Scientist: Which surface does this minibinder cover on its target, the ribosome maturation factor RimM from Acidaminobacter?

The target sequence is: MNNKTDRFVVGQIVNTHGLRGDVKIKAFTSSPEDFEAFETLLVQGEGEKKFKIENVRYVKGLVLVKFEGIDDINAAERYKNRELYRLRADYGTLEEGEHFIVDLIGLDVIDEHQGHVGTIKDVSTNGAQNLYVVAREGKPDFYIPVVKAFVKKVSIEEGRVLVSLIEGMIE

The 63-residue starting binder is: RKYYIEHIFLFFRKDEDGNDKASLIIIAKDDDGKEVIKNAIIDEPNDDAKIKEYFDELLSFFQ

A model of the two together, with the target as the first chain:
Amino acid sequence: MNNKTDRFVVGQIVNTHGLRGDVKIKAFTSSPEDFEAFETLLVQGEGEKKFKIENVRYVKGLVLVKFEGIDDINAAERYKNRELYRLRADYGTLEEGEHFIVDLIGLDVIDEHQGHVGTIKDVSTNGAQNLYVVAREGKPDFYIPVVKAFVKKVSIEEGRVLVSLIEGMIE
Amino acid sequence: RKYYIEHIFLFFRKDEDGNDKASLIIIAKDDDGKEVIKNAIIDEPNDDAKIKEYFDELLSFFQ
């Protein structure tokens, strides 16, 4: 199901840390280090209030965050067990050709020569580069490197991705 | 003629018969900015020496 989501859960405050307002966060991101790029977070139950991150540290599988204005343990304790969110808009301006993975899943994959070849099932990462995982009925998935050589146009509005495959990409 | 390698993809997959394969794709541009793509399907995905052999052969086109 291709569902546009306005906010993403990125973690949950599980406890306070120390006396000066830090909180321990269980990260739901693929890497806890993603928290270093977050300037603000929304907190469950606080509406649209953006909590500014002052400092990010790590301890034994948890993220330690100091929020601006939360300066002692009593203040921090109010937020125990709260989920943390980022808005879709808070990921900044997407570069031309950049797309959220959730918007890509389910798009029809159209090859310039073969026509319809499948649908995007997932986006697989290989370090700094991505592969579209393309599902076909009754056949193994195949992979398309996400580069301009192969991916020609992505149209979420039309529900399709235009590609130019080379021999050997589908067997 | 000089080539500038932009991307190298090595990934593992199954063919339509369910056999394990590796795909190796090298994408480069020449001095004029023209894109050149060389690729191979490797029948021995668990054989590091064979993968290196395919890589060296494809790379030789650009050397």

Colleague: It covers a patch of strands and loops, with hydrophobic L131, Y143, P145, V147, F150 and I166 alongside charged R136 and E171. Here, residues numbered above 100 are the target's and the rest are the binder's. Structures and outcomes alike are computed, not measured, with each substitution's effect inferred from how a model rates the interface.

Scientist: The starting binder is the current lead, then. What does E16K/E35I/I37L do?

Colleague: The calculation disfavors it. In the lead, E16 forms a salt bridge with R136, E35 rests on A149, and I37 meets F150. The new design cannot be placed reliably. Lysine may repel R136, though its effect is not isolated.

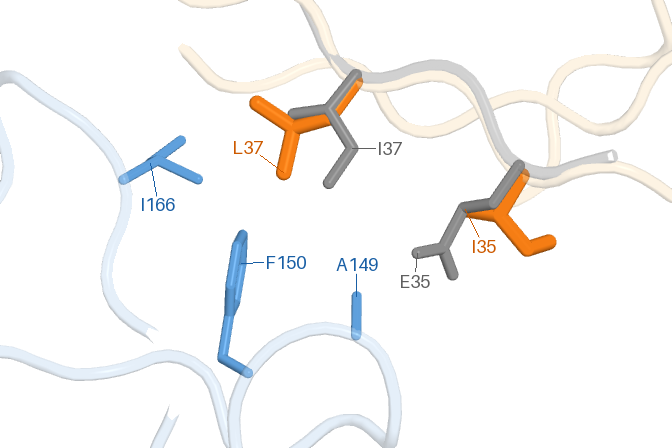
I37L and E35I overlaid on the earlier pose, with old side chains gray, new ones orange, and target A149, F150 and I166 blue. Only one of the repeated predictions is pictured each time, with dashes for its possible hydrogen bonds; the text goes by what most predictions agree on, which may be fewer bonds.

Scientist: And K14E/D15E/I25V?

Colleague: That is predicted to be very damaging, and its binding geometry is uncertain. Originally, K14 grazes P140, D15 sits near the like-charged E171, and I25 lies against F150. More negative charge and a smaller hydrophobic side chain could both contribute.

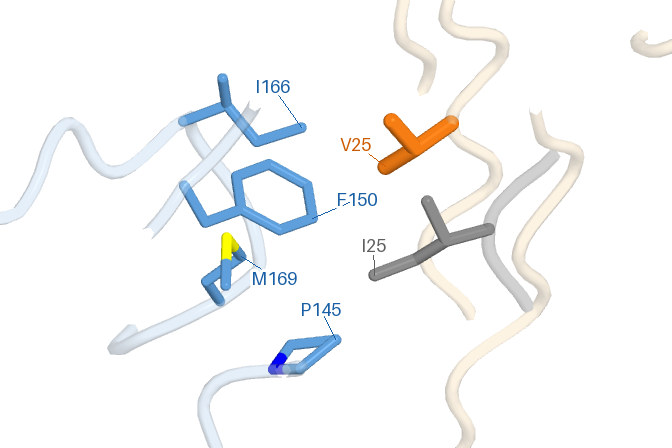
I25V beside target P145, F150, I166 and M169.

Scientist: What about I27R alone?

Colleague: It is disfavored. I27, on the second strand, leans on F150, and with arginine no dependable arrangement emerges. A charged group probably suits this nonpolar patch poorly.

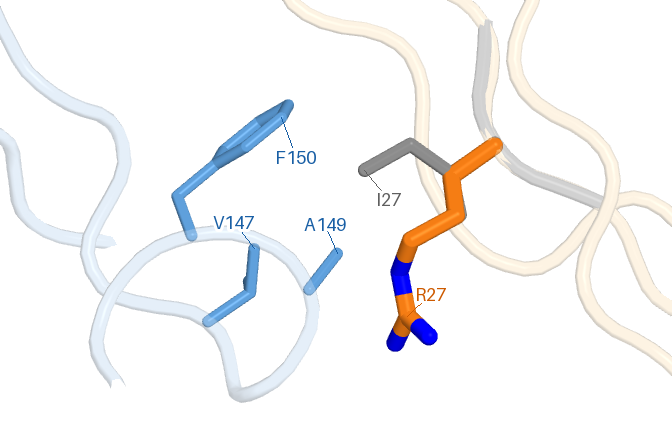
I27R overlaid on the earlier pose, near target V147, A149 and F150.

Scientist: How does R13Y/K14S fare?

Colleague: The pair is predicted to be damaging. R13, on the first strand, lies against Y143, hydrogen-bonds to the G168 backbone and forms a salt bridge with E171. The new contacts are unclear, but tyrosine lacks arginine's charge, which may matter alongside the change at K14.

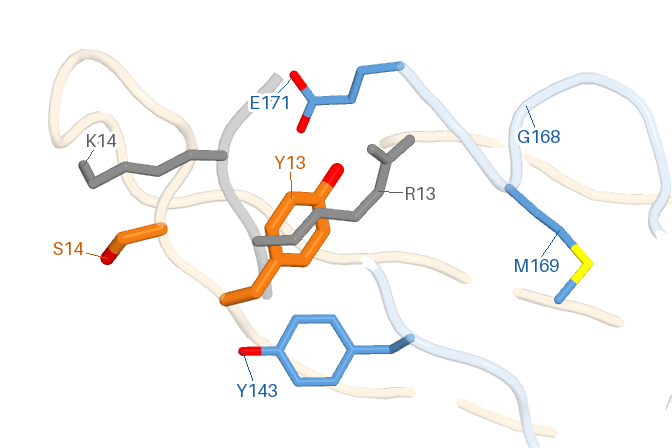
R13Y and K14S with target Y143, G168, M169 and E171.

Scientist: What happens with L10I?

Colleague: It is predicted to be tolerated, with no real change, so the lead stays. Neither side chain at this first-strand position keeps in contact with the target.

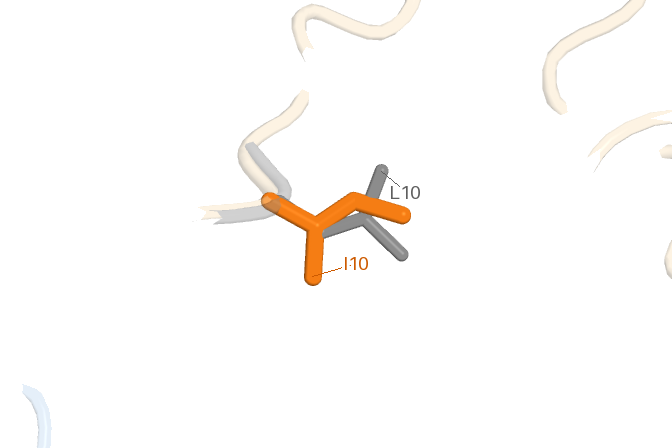
L10I, with no target residue near enough to draw.

Scientist: And F9Y?

Colleague: This substitution is disfavored. F9 nestles among Q129, L131, P145 and V147, whereas the tyrosine design has no clear placement. The added hydroxyl may crowd the site or be buried without a partner.

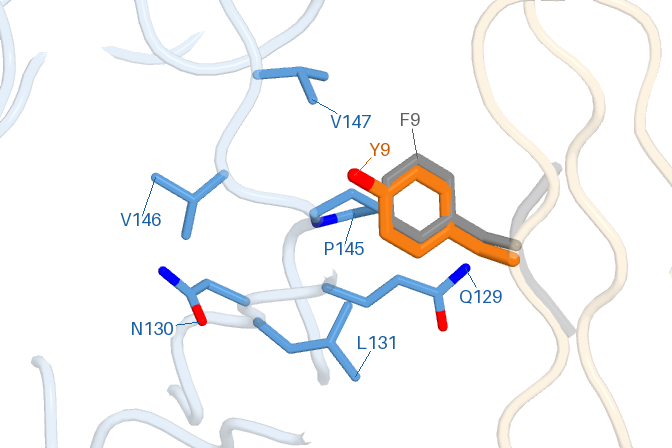
F9Y amid target Q129, L131, P145 and V147.

Scientist: What comes of R13F/E35D/K38A?

Colleague: It is predicted to be damaging, with the complex left uncertain. Phenylalanine cannot supply R13's hydrogen bond or salt bridge, a plausible cause. However, E35D also shortens the side chain meeting A149, while K38 has no lasting target contact to lose.

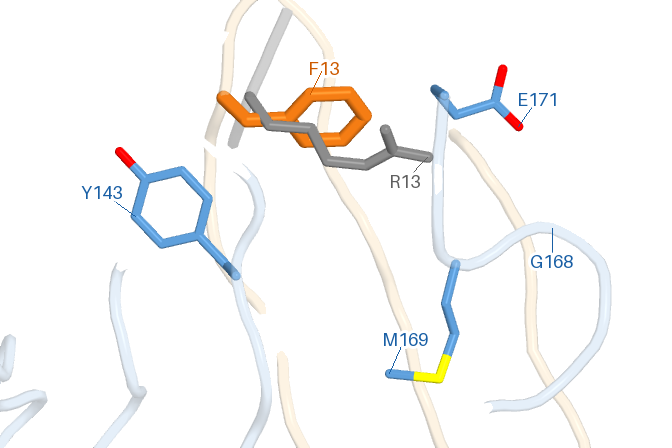
R13F near target Y143, G168, M169 and E171.

Scientist: How about I25L/E35D/I37K?

Colleague: The calculation disfavors this design and cannot settle where it sits. Both isoleucines touch F150 in the lead, so reshaping one and putting a charge on the other may spoil the cover over that ring.

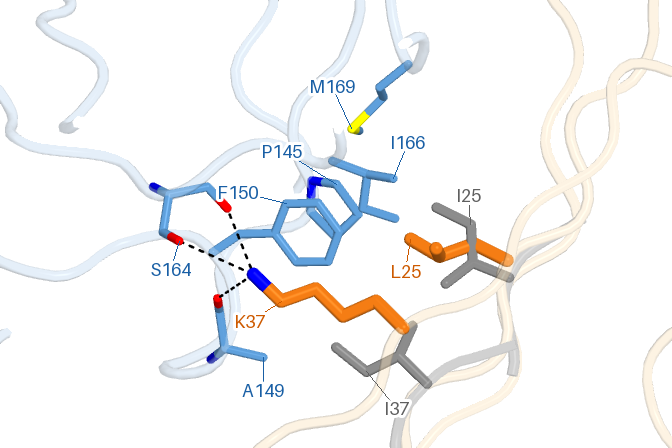
I37K and I25L around target A149, F150 and I166.

Scientist: What does E16D do?

Colleague: It is favored, and becomes the current lead. In this loop, glutamate pairs with R136. Aspartate keeps that salt bridge, adds one with K139 and touches E171. The shorter side chain seems to position the same charge better.

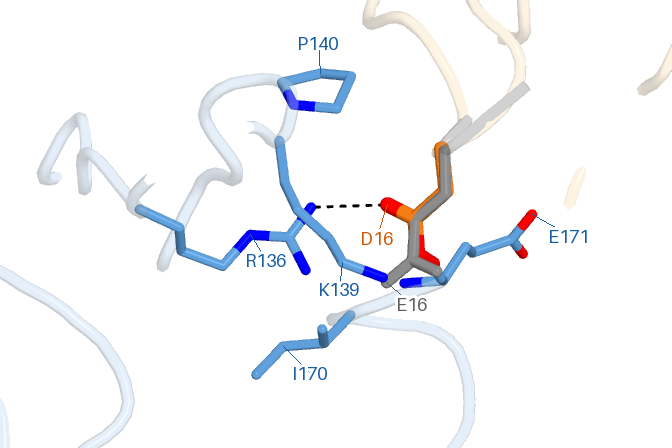
E16D with target R136, K139 and E171.

Scientist: On that background, what about F9L/F11H/R13K?

Colleague: It is strongly disfavored. In the lead, F9 meets Q129, P145 and V147, F11 covers L131 and Y143, and R13 reaches Y143 and G168. No trustworthy arrangement remains, perhaps because so much of the first strand's contact surface changes at once.

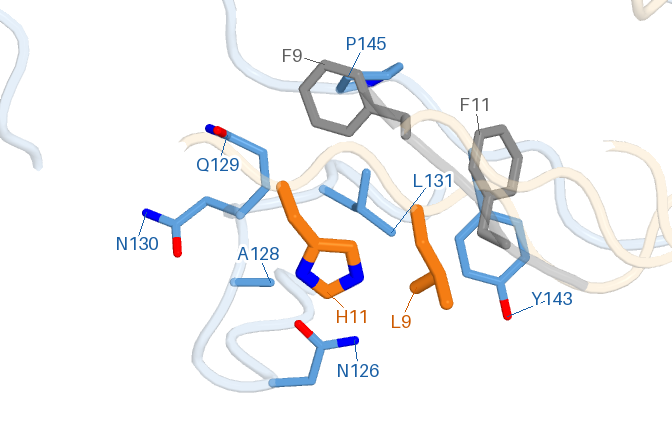
F9L and F11H near target Q129, L131, Y143 and P145.

Scientist: And I8Q/E35M?

Colleague: That design is predicted to be damaging. Yet position 8 keeps its backbone hydrogen bond to Q129, and methionine rests on A149 as glutamate does. The contacts do not explain the loss.

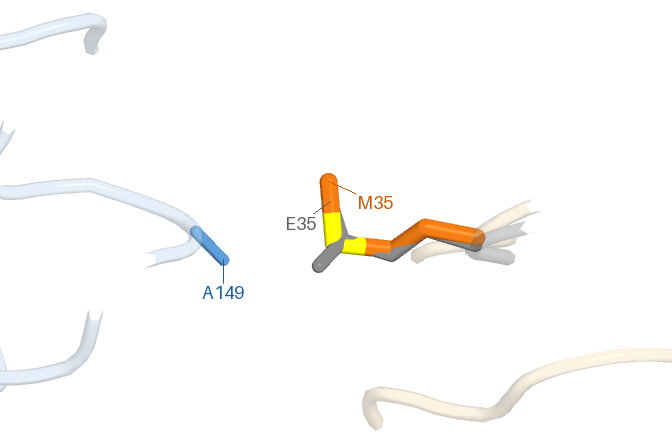
E35M beside target A149.

Scientist: How does F9R/K14A/I25A come out?

Colleague: It is heavily disfavored, with no reliable placement. Arginine brings charge to F9's largely nonpolar site, while the alanines trim I25 beside F150 and K14, which only brushes P140 and D141. Lost hydrophobic packing is a likely reason.

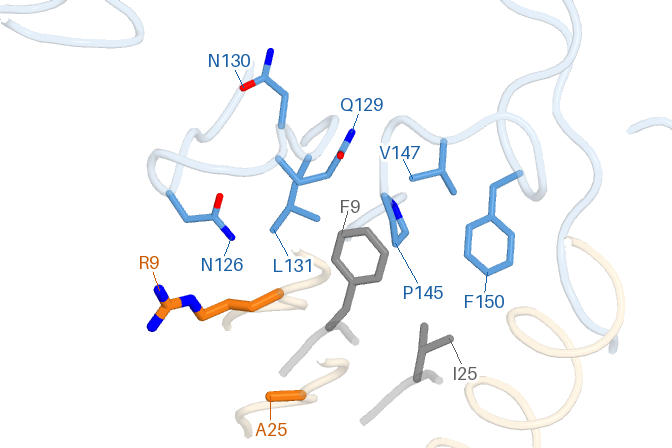
F9R and I25A with target Q129, P145, V147 and F150.

Scientist: What about E35V?

Colleague: The calculation is indifferent, so the lead keeps glutamate. Valine gives up steady contact with A149, suggesting that this third-strand contact contributes little.

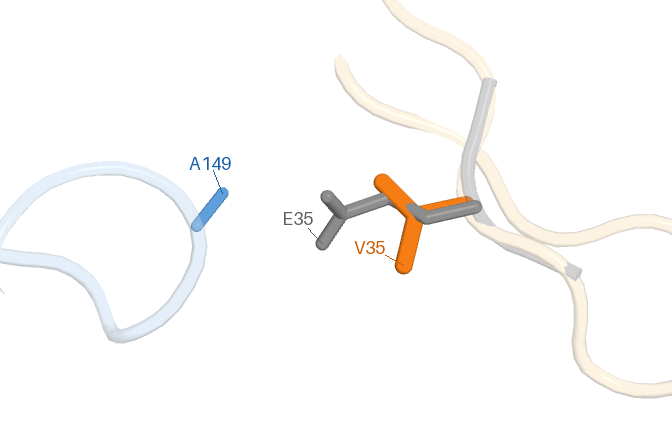
E35V next to target A149.

Scientist: And F11Y/S23N/E35D?

Colleague: This combination is predicted to be advantageous, and all three join the current lead. Y11 retains the packing against L131 and Y143. N23 hydrogen-bonds to the G168 backbone, where serine has no regular contact, and D35 only skims A149. The new bond may help, but no design isolates it.

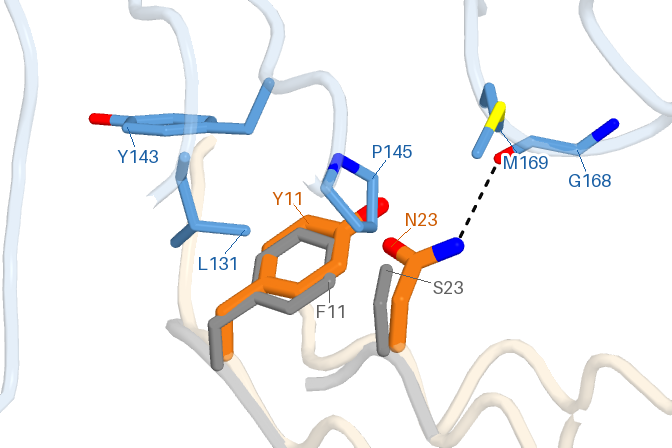
F11Y and S23N with target L131, Y143 and G168.

Scientist: What follows from D15I/K21F/I25A?

Colleague: It is predicted to be severely damaging, and its contacts cannot be assigned. In the lead, D15 touches E171, K21 has no steady partner, and I25 meets F150. Alanine may again leave that ring poorly covered, though the other substitutions could contribute.

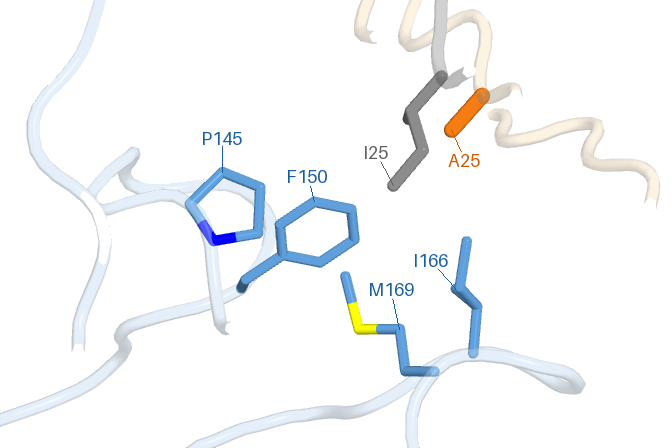
I25A near target P145, F150, I166 and M169.

Scientist: How about F9K/K21Y/N39Q?

Colleague: The calculation strongly disfavors it and finds no convincing fit. Lysine puts charge where F9 meets L131, P145 and V147, a probable liability. Glutamine might also disturb N39's contact with I166 and its hydrogen bond to the E167 backbone.

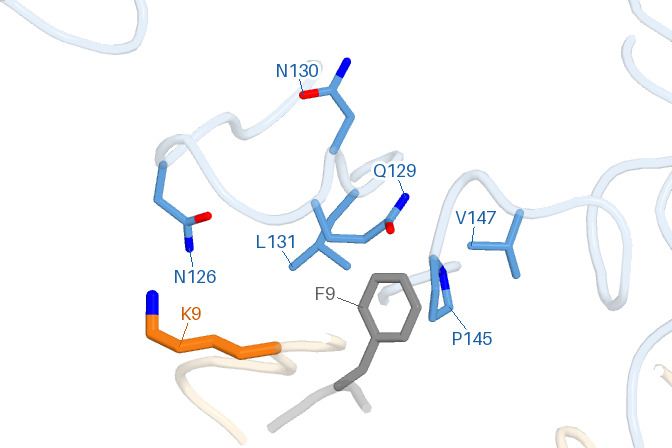
F9K among target Q129, L131, P145 and V147.

Scientist: What does I27V/N39S/I41V do?

Colleague: It is favored and becomes the current lead. The valines preserve contact with F150 and G168, respectively. S39 loses the hydrogen bond and only grazes I166 and E167. Elsewhere, I25 gains contact with I166 while F9 loses L131. Smaller side chains may let the sheet settle differently.

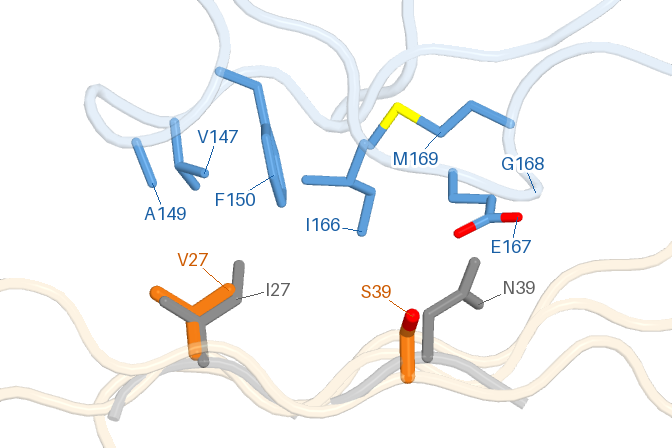
I27V and N39S with target F150, I166 and E167.

Scientist: And Y11N/F12P/R13K?

Colleague: That is strongly disfavored, leaving the binding geometry in doubt. In the lead, Y11 covers L131 and Y143, F12 brushes Y143, and R13 bonds to the backbone of G168 and E171. Asparagine removes a ring, lysine offers fewer hydrogen bonds, and proline may distort the strand.

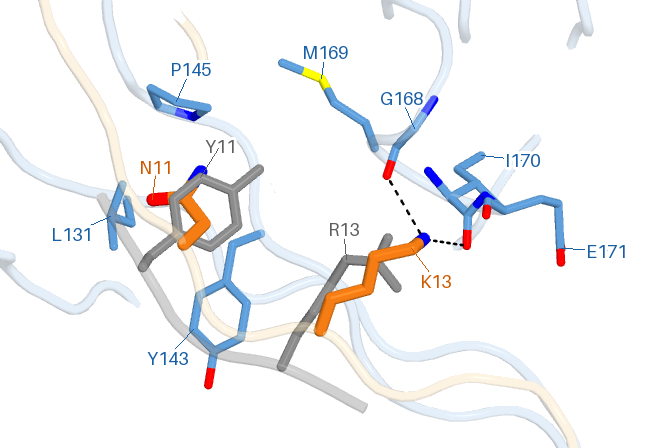
R13K and Y11N near target L131, Y143, G168 and E171.

Scientist: What about D43S/S60A?

Colleague: The pair is predicted to be advantageous and is carried forward. Neither loop position 43 nor helix position 60 steadily touches the target before or after, so the contacts offer no explanation.

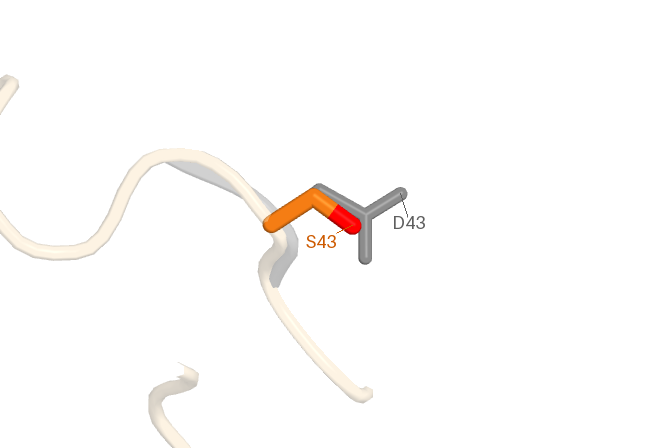
D43S, with no target residue close enough to show.

Scientist: Which design is best overall?

Colleague: The one carrying F11Y/E16D/S23N/I27V/E35D/N39S/I41V/D43S/S60A. It is strongly favored over the start, and its interface is predicted with confidence.

Its sequence is: RKYYIEHIFLYFRKDDDGNDKANLIIVAKDDDGKDVIKSAVISEPNDDAKIKEYFDELLAFFQ

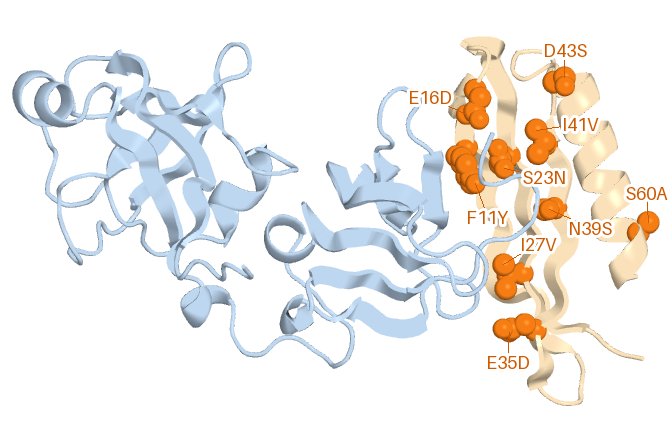
The final complex, with the target pale blue, the binder pale orange, and side chains that differ from the start as orange spheres.

Scientist: So what does this target want from a binder?

Colleague: The predictions favor a first strand with phenylalanine at 9 against P145 and V147, phenylalanine or tyrosine at 11 over L131 and Y143, and arginine at 13 reaching the G168 backbone. They favor branched hydrophobic side chains at 25, 27 and 37 around F150, with valine sufficient at 27. Among polar contacts, aspartate at 16 near R136 has the clearest support, and asparagine at 23 may help.

They argue against tyrosine at 9 and arginine at 27. Less directly, since these come in combinations, they discourage positive charge at 9, 16 or 37, shrinking I25, replacing R13, and putting proline in the first strand.